# Binder design review: a Ferrimonas dienelactone hydrolase domain protein

The target was the dienelactone hydrolase domain-containing protein from Ferrimonas.

Target sequence: MSTHWLITDIWGQHATLDPFLRRLEAIAPDWQVLDPYSGQRFAFEDETQAYQYFLHRCSKATYQQKLEAVLEQAQQPLTLLACSAGANALWPLLDGPLASKIRKAVLVYGSTIPEQPITPRCDTALLLCRGDNGVTGHQERLAQHSTLLLSDAPHGFLNPRAPGYHPDAAAEAEAWLQQQLTR

Starting binder sequence: GDEAEREIKAKVADLRTLVEHQEQGPTAEELDRIFHKLFRLVEKYNVSKALQQALKDVLILFMRKNPPRY

All structures and binding effects here are model predictions, and experiments might show otherwise.

## Helix 2 beside target Tyr51 and Leu55

With Asp32→Phe, in its second helix, the binder was predicted to bind far worse than the starting design, which served as the baseline. Asp32 had formed a hydrogen bond with target Tyr51 and rested against target Leu55. Phenylalanine is much bulkier and cannot make that bond. Either difference could have mattered, but the variant could not be placed reliably on the target, so its contacts were unknown.

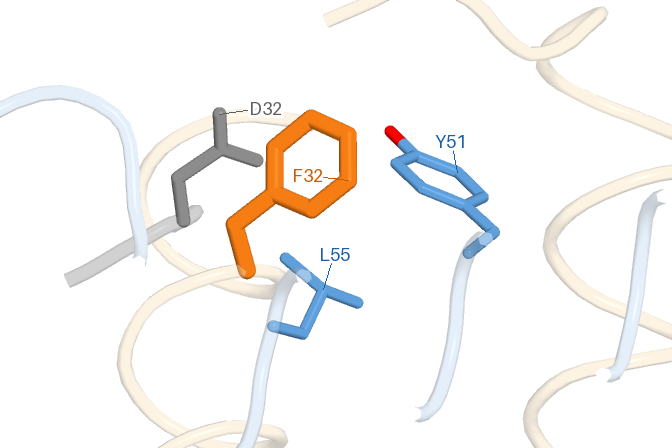
Asp32→Phe, with the old side chain in gray, the new one in orange, and target Tyr51 and Leu55 in blue. Dashes in these pictures mark polar contacts in a single prediction; the text follows the consensus of the predictions, so the two can differ.

Asp32→Met was also expected to hurt, though less severely. The flexible methionine still lay against target Leu55, but the hydrogen bond to Tyr51 was gone. At the binder's C-terminus, the backbone of Tyr70 also lost its bond to target Ser111. Nonpolar contact alone seemed a poor substitute for the aspartate's polar interaction.

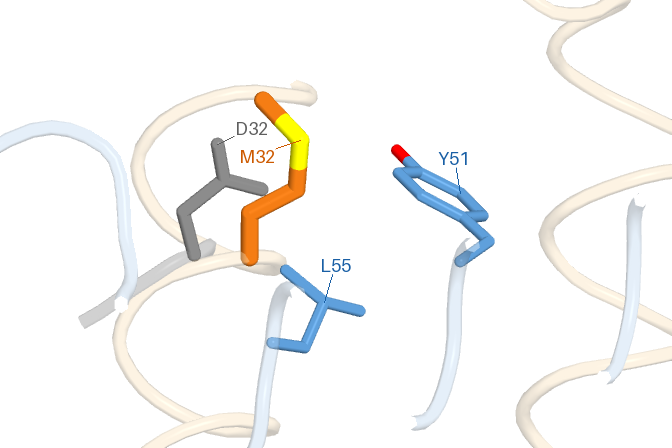
Asp32→Met beside target Tyr51 and Leu55.

The Asp32→Leu variant was predicted to bind worse than the baseline. Leucine touched both Tyr51 and Leu55 on the target, without a hydrogen bond. Elsewhere, the backbone of binder Arg69 gained a bond to Tyr51, while binder Phe35 came away from Leu55 and binder Phe62 from Tyr51. Taken together, these hydrophobic replacements suggested that position 32 needed a polar partner for the target tyrosine.

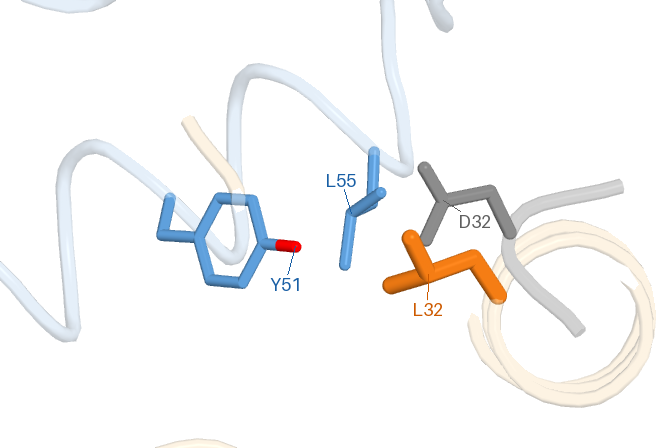
Asp32→Leu with target Tyr51 and Leu55.

Combining Asp32→Thr + His36→Arg + Glu43→Lys was expected to hurt badly, and no dependable complex emerged. In the baseline, binder His36 had hydrogen-bonded to the backbone of target Leu55 and leaned on Ser59. Binder Glu43 had bonded to target His56 and formed a salt bridge with Arg57. The edits made this helix face much more positive, and a lysine near Arg57 might have been repelled, but the loss could not be assigned to any one of them.

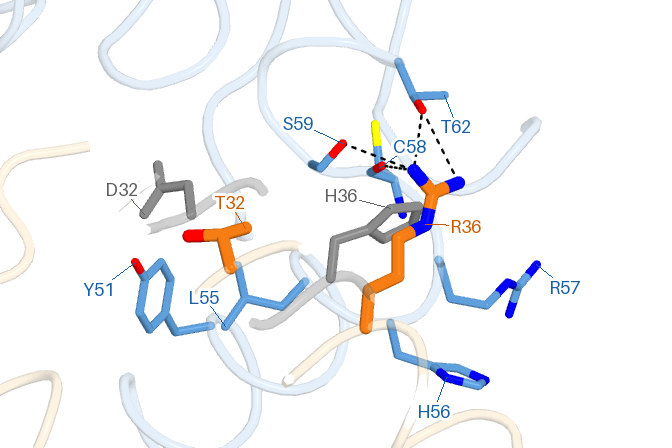
His36→Arg and Asp32→Thr near target Tyr51, Leu55, His56 and Ser59.

## Helix 3 and the C-terminal tail

A variant carrying Met63→Val + Arg69→Met + Tyr70→Glu was predicted to bind far worse. Met63, in the binder's third helix, had contacted target Glu47, Thr48 and Tyr51, whereas Arg69 in the tail only grazed the target. Binder Tyr70 had nestled against target Ile10, Glu47 and Tyr51 and hydrogen-bonded to Glu47, with its backbone bonded to Ser84, Ser111 and His155.

The variant had no well-defined binding mode. Trading an aromatic ring for a negative charge near Glu47 was a plausible cause, although the accompanying edits could also have contributed.

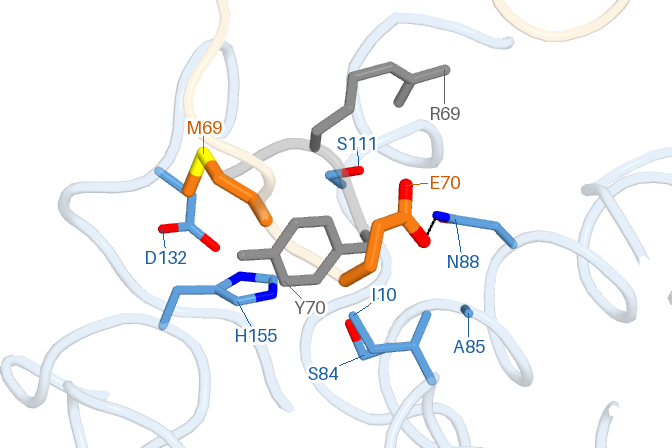
Tyr70→Glu and Arg69→Met among target residues including Ile10, Ser84, Asn88, Ser111 and His155.

## The hydrophobic patch around target Leu55

On its own, Phe39→Ala was expected to hurt greatly. The ring of binder Phe39, on helix 2, had spread across Gln52, Leu55 and His56 on a target helix. Alanine's methyl group can cover little of that surface, which may explain why the variant found no convincing position on the target.

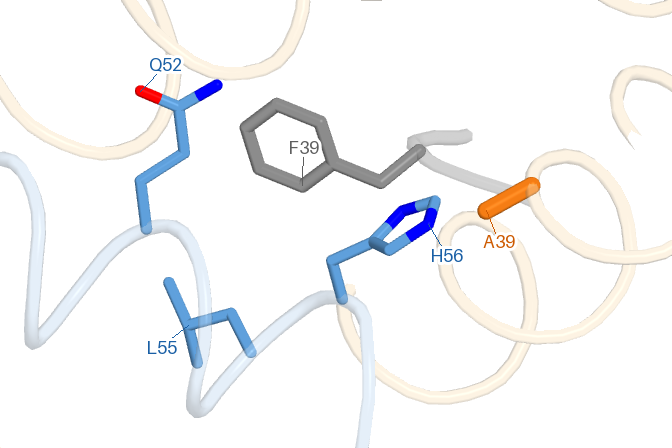
Phe39→Ala facing target Gln52, Leu55 and His56.

One helical turn earlier, Phe35→Val gave a binder predicted to bind far worse, with a placement too uncertain to interpret. Phe35 had rested on target Leu55, a modest contact for so large an effect. Valine is shorter, and its branching next to the backbone is unfavorable in helices, so both reach and helix stability may have suffered.

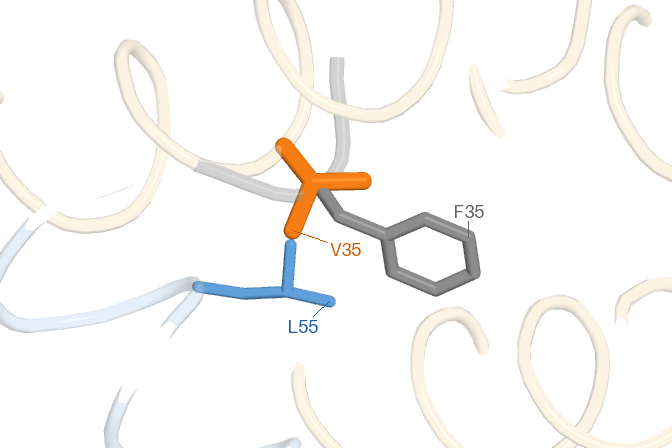
Phe35→Val next to target Leu55.

Leu59→Tyr, on helix 3, was likewise predicted to bind far worse. Binder Leu59 had fitted against target Tyr51, Gln52 and Leu55. A longer, rigid ring with a polar tip may have been too much for that space, though there was no trustworthy complex in which to check for crowding.

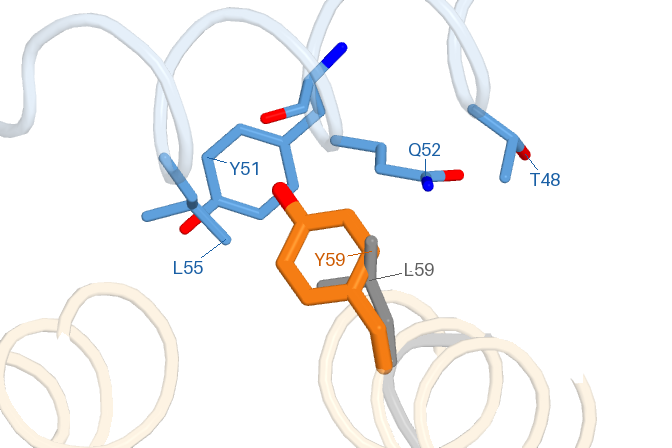
Leu59→Tyr overlaid on the baseline's pose, with target Thr48, Tyr51, Gln52 and Leu55.

Together, Asp32→Ser + His36→Ile + Phe39→Ser were expected to hurt severely, and the binding geometry was left unresolved. Isoleucine cannot reproduce histidine's hydrogen bond to the backbone of target Leu55, and serine offers neither the charge of Asp32 nor the surface of Phe39. The result agreed with the earlier cost of shrinking Phe39 without isolating it. The starting design remained the baseline.

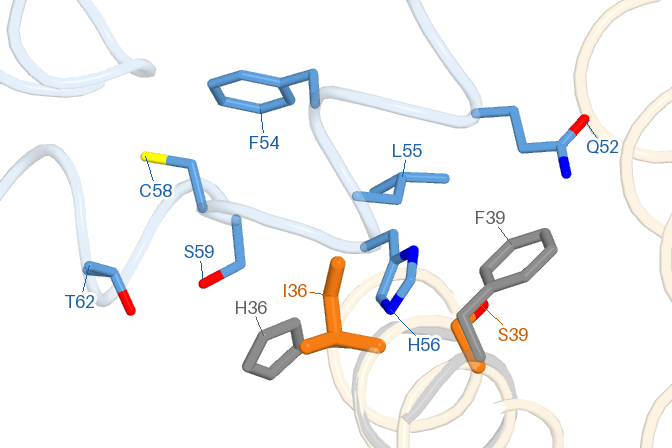
His36→Ile and Phe39→Ser overlaid on the baseline's pose, near target Gln52, Leu55, His56 and Ser59.

## Aromatic side chains in the tail and helix 2

The Tyr70→Trp variant was predicted to bind better and became the baseline. Tryptophan kept the tyrosine's contacts with target Ile10, Glu47 and Tyr51, its hydrogen bond to Glu47, and its backbone bonds to Ser84, Ser111 and His155. Meanwhile, binder Phe62 lost contact with Tyr51, and binder Met63 with Glu47. The contacts alone therefore did not explain the gain. The larger indole may have filled the site more fully while still offering a hydrogen-bond donor.

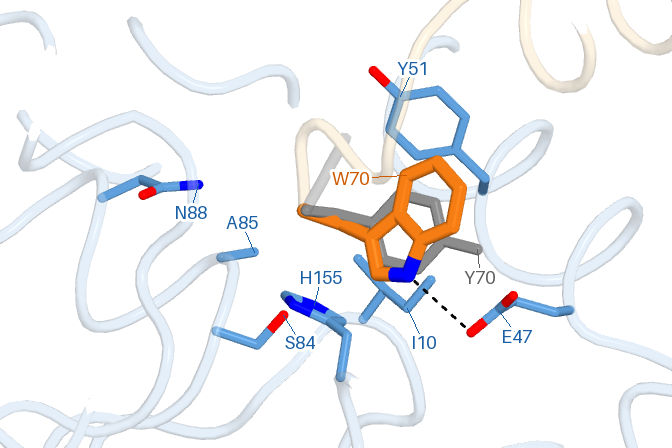
Tyr70→Trp surrounded by target residues including Ile10, Glu47, Tyr51, Ser84 and His155.

Against this new baseline, Phe35→Leu was expected to hurt. Leucine still reached target Leu55, but binder Asp32 no longer did, and a new contact between binder Lys56 and target Gln52 apparently did not compensate. The penalty was milder than valine's had been, suggesting that a longer aliphatic side chain could partly stand in for the ring.

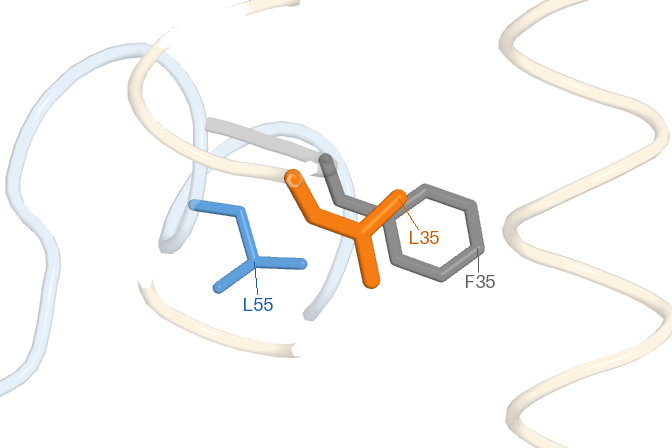
Phe35→Leu beside target Leu55.

With Trp70→Leu, the design was predicted to bind worse. Leucine stayed against target Ile10 and Tyr51 and kept the backbone bonds to Ser84 and His155. It lost all contact with Glu47, along with the backbone bond to Ser111, although binder Leu59 picked up contact with target Leu55. Tyrosine and tryptophan both pair a flat ring with a hydrogen-bond donor, and the site appeared to prefer that combination to plain hydrophobicity.

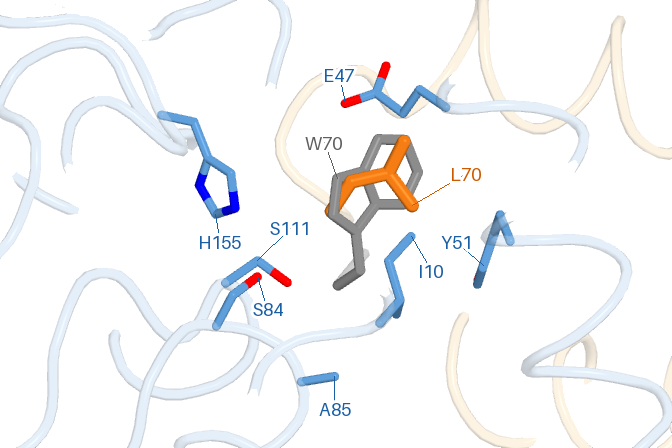
Trp70→Leu near target Ile10, Glu47, Tyr51, Ser84, Ser111 and His155.

Phe39→Thr was expected to hurt a great deal. In this baseline, binder Phe39 had lain over target Gln52 and His56, and with threonine there the binder could not be positioned with confidence. As with alanine, the likely problem was a small side chain where a broad one had covered the target helix.

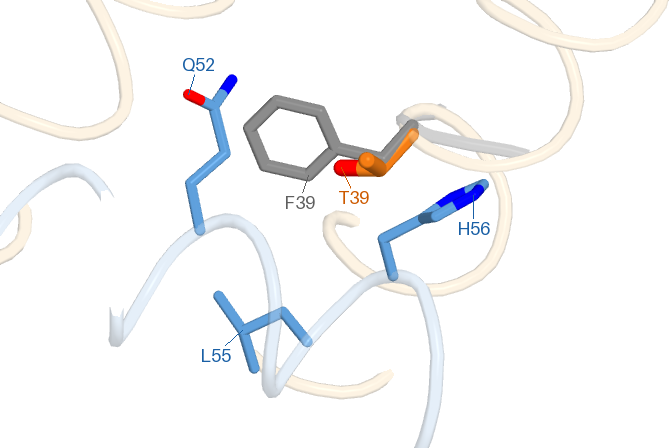
Phe39→Thr opposite target Gln52, Leu55 and His56.

## The polar edges near target Lys60 and Asp132

The combination Glu29→Asp + Arg33→Glu + Pro68→Asn was predicted to bind better, and all three edits joined Trp70 in the baseline. On helix 2, Glu29 had been only brushing target Lys60 in the preceding baseline, whereas Asp29 sat against it in a salt bridge. Arg33 had lacked a steady partner, but Glu33 hydrogen-bonded to target Ser59. Reversing that charge may also have suited the neighborhood of Lys60.

In the tail, Asn68 kept the proline's contact with target His155 and its backbone bond to Ser111. It added a hydrogen bond to Asp132 and a backbone bond to His155. Binder Phe62 returned to target Tyr51, while binder Trp70 lost its backbone bond to Ser111. Each edit brought new polar contact, so none could be credited alone.

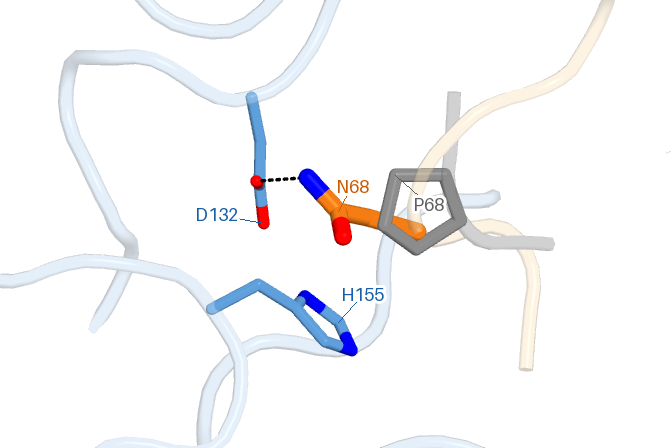
Pro68→Asn beside target Asp132 and His155.

## The middle of helix 2

Tried again on the updated baseline, Phe35→Val was predicted to bind far worse. This time the contacts could be read, and valine still touched target Leu55. Its neighbors had changed, however: binder Glu33 lost its bond to target Ser59, and binder Phe39 left Leu55 as binder His36 settled against it. The Phe35 ring may thus have helped seat the surrounding helix as well as making its own contact.

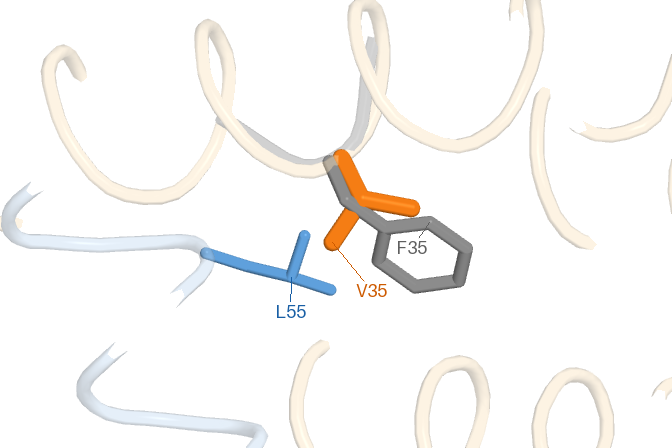
Phe35→Val shown with target Leu55.

Asp32→Glu was expected to help, and it was carried into the baseline. Like aspartate, glutamate hydrogen-bonded to target Tyr51 and lay against Leu55, so no new partner accounted for the improvement. Its extra methylene group may have let the carboxylate reach the tyrosine at a better angle. Unlike phenylalanine, methionine and leucine, it added size without giving up the acidic group.

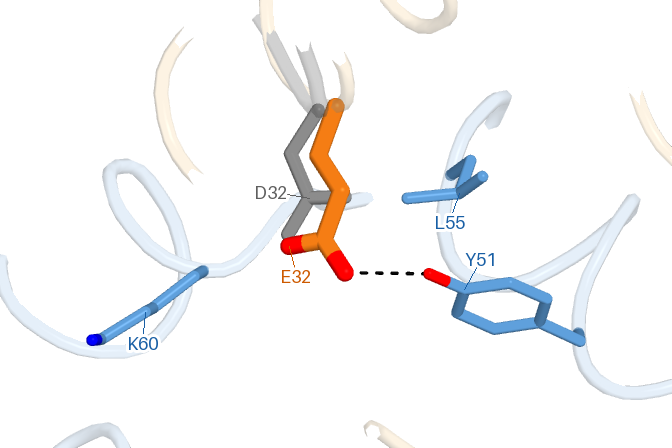
Asp32→Glu with target Tyr51, Leu55 and Lys60.

## Helix 1

Glu7→Thr left predicted binding about the same and was not kept. Neither side chain at this position in the binder's first helix made steady contact with the target, consistent with a site outside the interface.

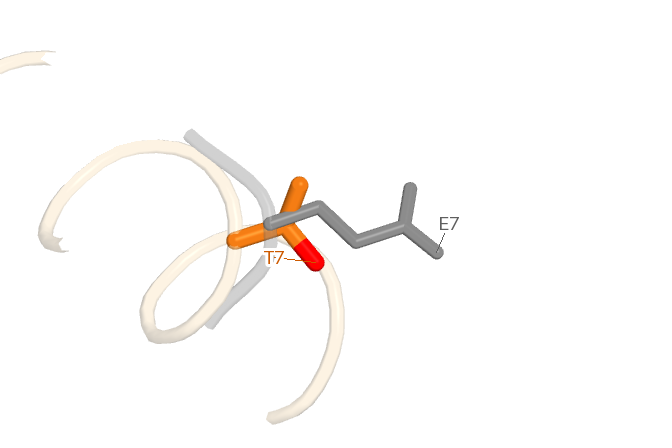
Glu7→Thr, with no target residue close enough to be drawn.

## The whole interface

The best design carried Glu29→Asp + Asp32→Glu + Arg33→Glu + Pro68→Asn + Tyr70→Trp. It was predicted to bind far better than the starting design, and its interface was modelled with confidence.

Final binder sequence: GDEAEREIKAKVADLRTLVEHQEQGPTADELEEIFHKLFRLVEKYNVSKALQQALKDVLILFMRKNPNRW

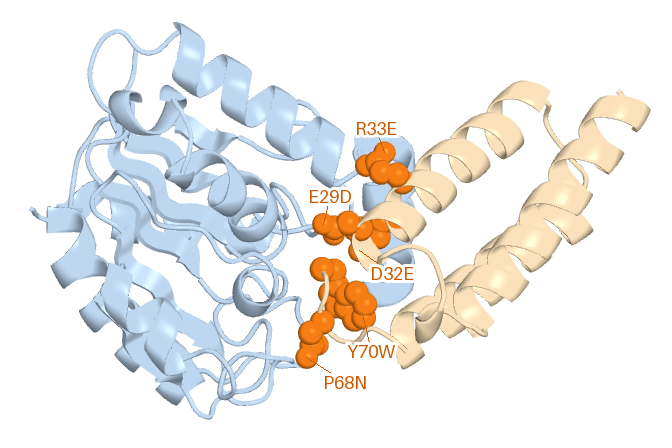
The final complex, with the target in pale blue, the binder in pale orange, and side chains that differ from the start as orange spheres.

The predictions favored a binder that covered the target helix from Tyr51 to His56 with well-fitted hydrophobic side chains: phenylalanine at binder positions 35 and 39, and leucine at 59. Binder Phe62 and Met63 extended that surface, and His36 and Glu43 added hydrogen bonds, though none of these was edited alone. Position 32 did best with an acidic partner for target Tyr51, glutamate ahead of aspartate. Position 70 called for an aromatic hydrogen-bond donor toward target Glu47, tryptophan ahead of tyrosine. At the edges, binder Asp29, Glu33 and Asn68 were favored as a set, engaging target Lys60, Ser59 and Asp132, respectively.

The same predictions argued against smaller side chains at 35 or 39, tyrosine at 59, hydrophobic residues at 32, and leucine at 70. Making helix 2 more positive and putting glutamate at 70 also fared poorly, though each was seen only in a variant with several edits.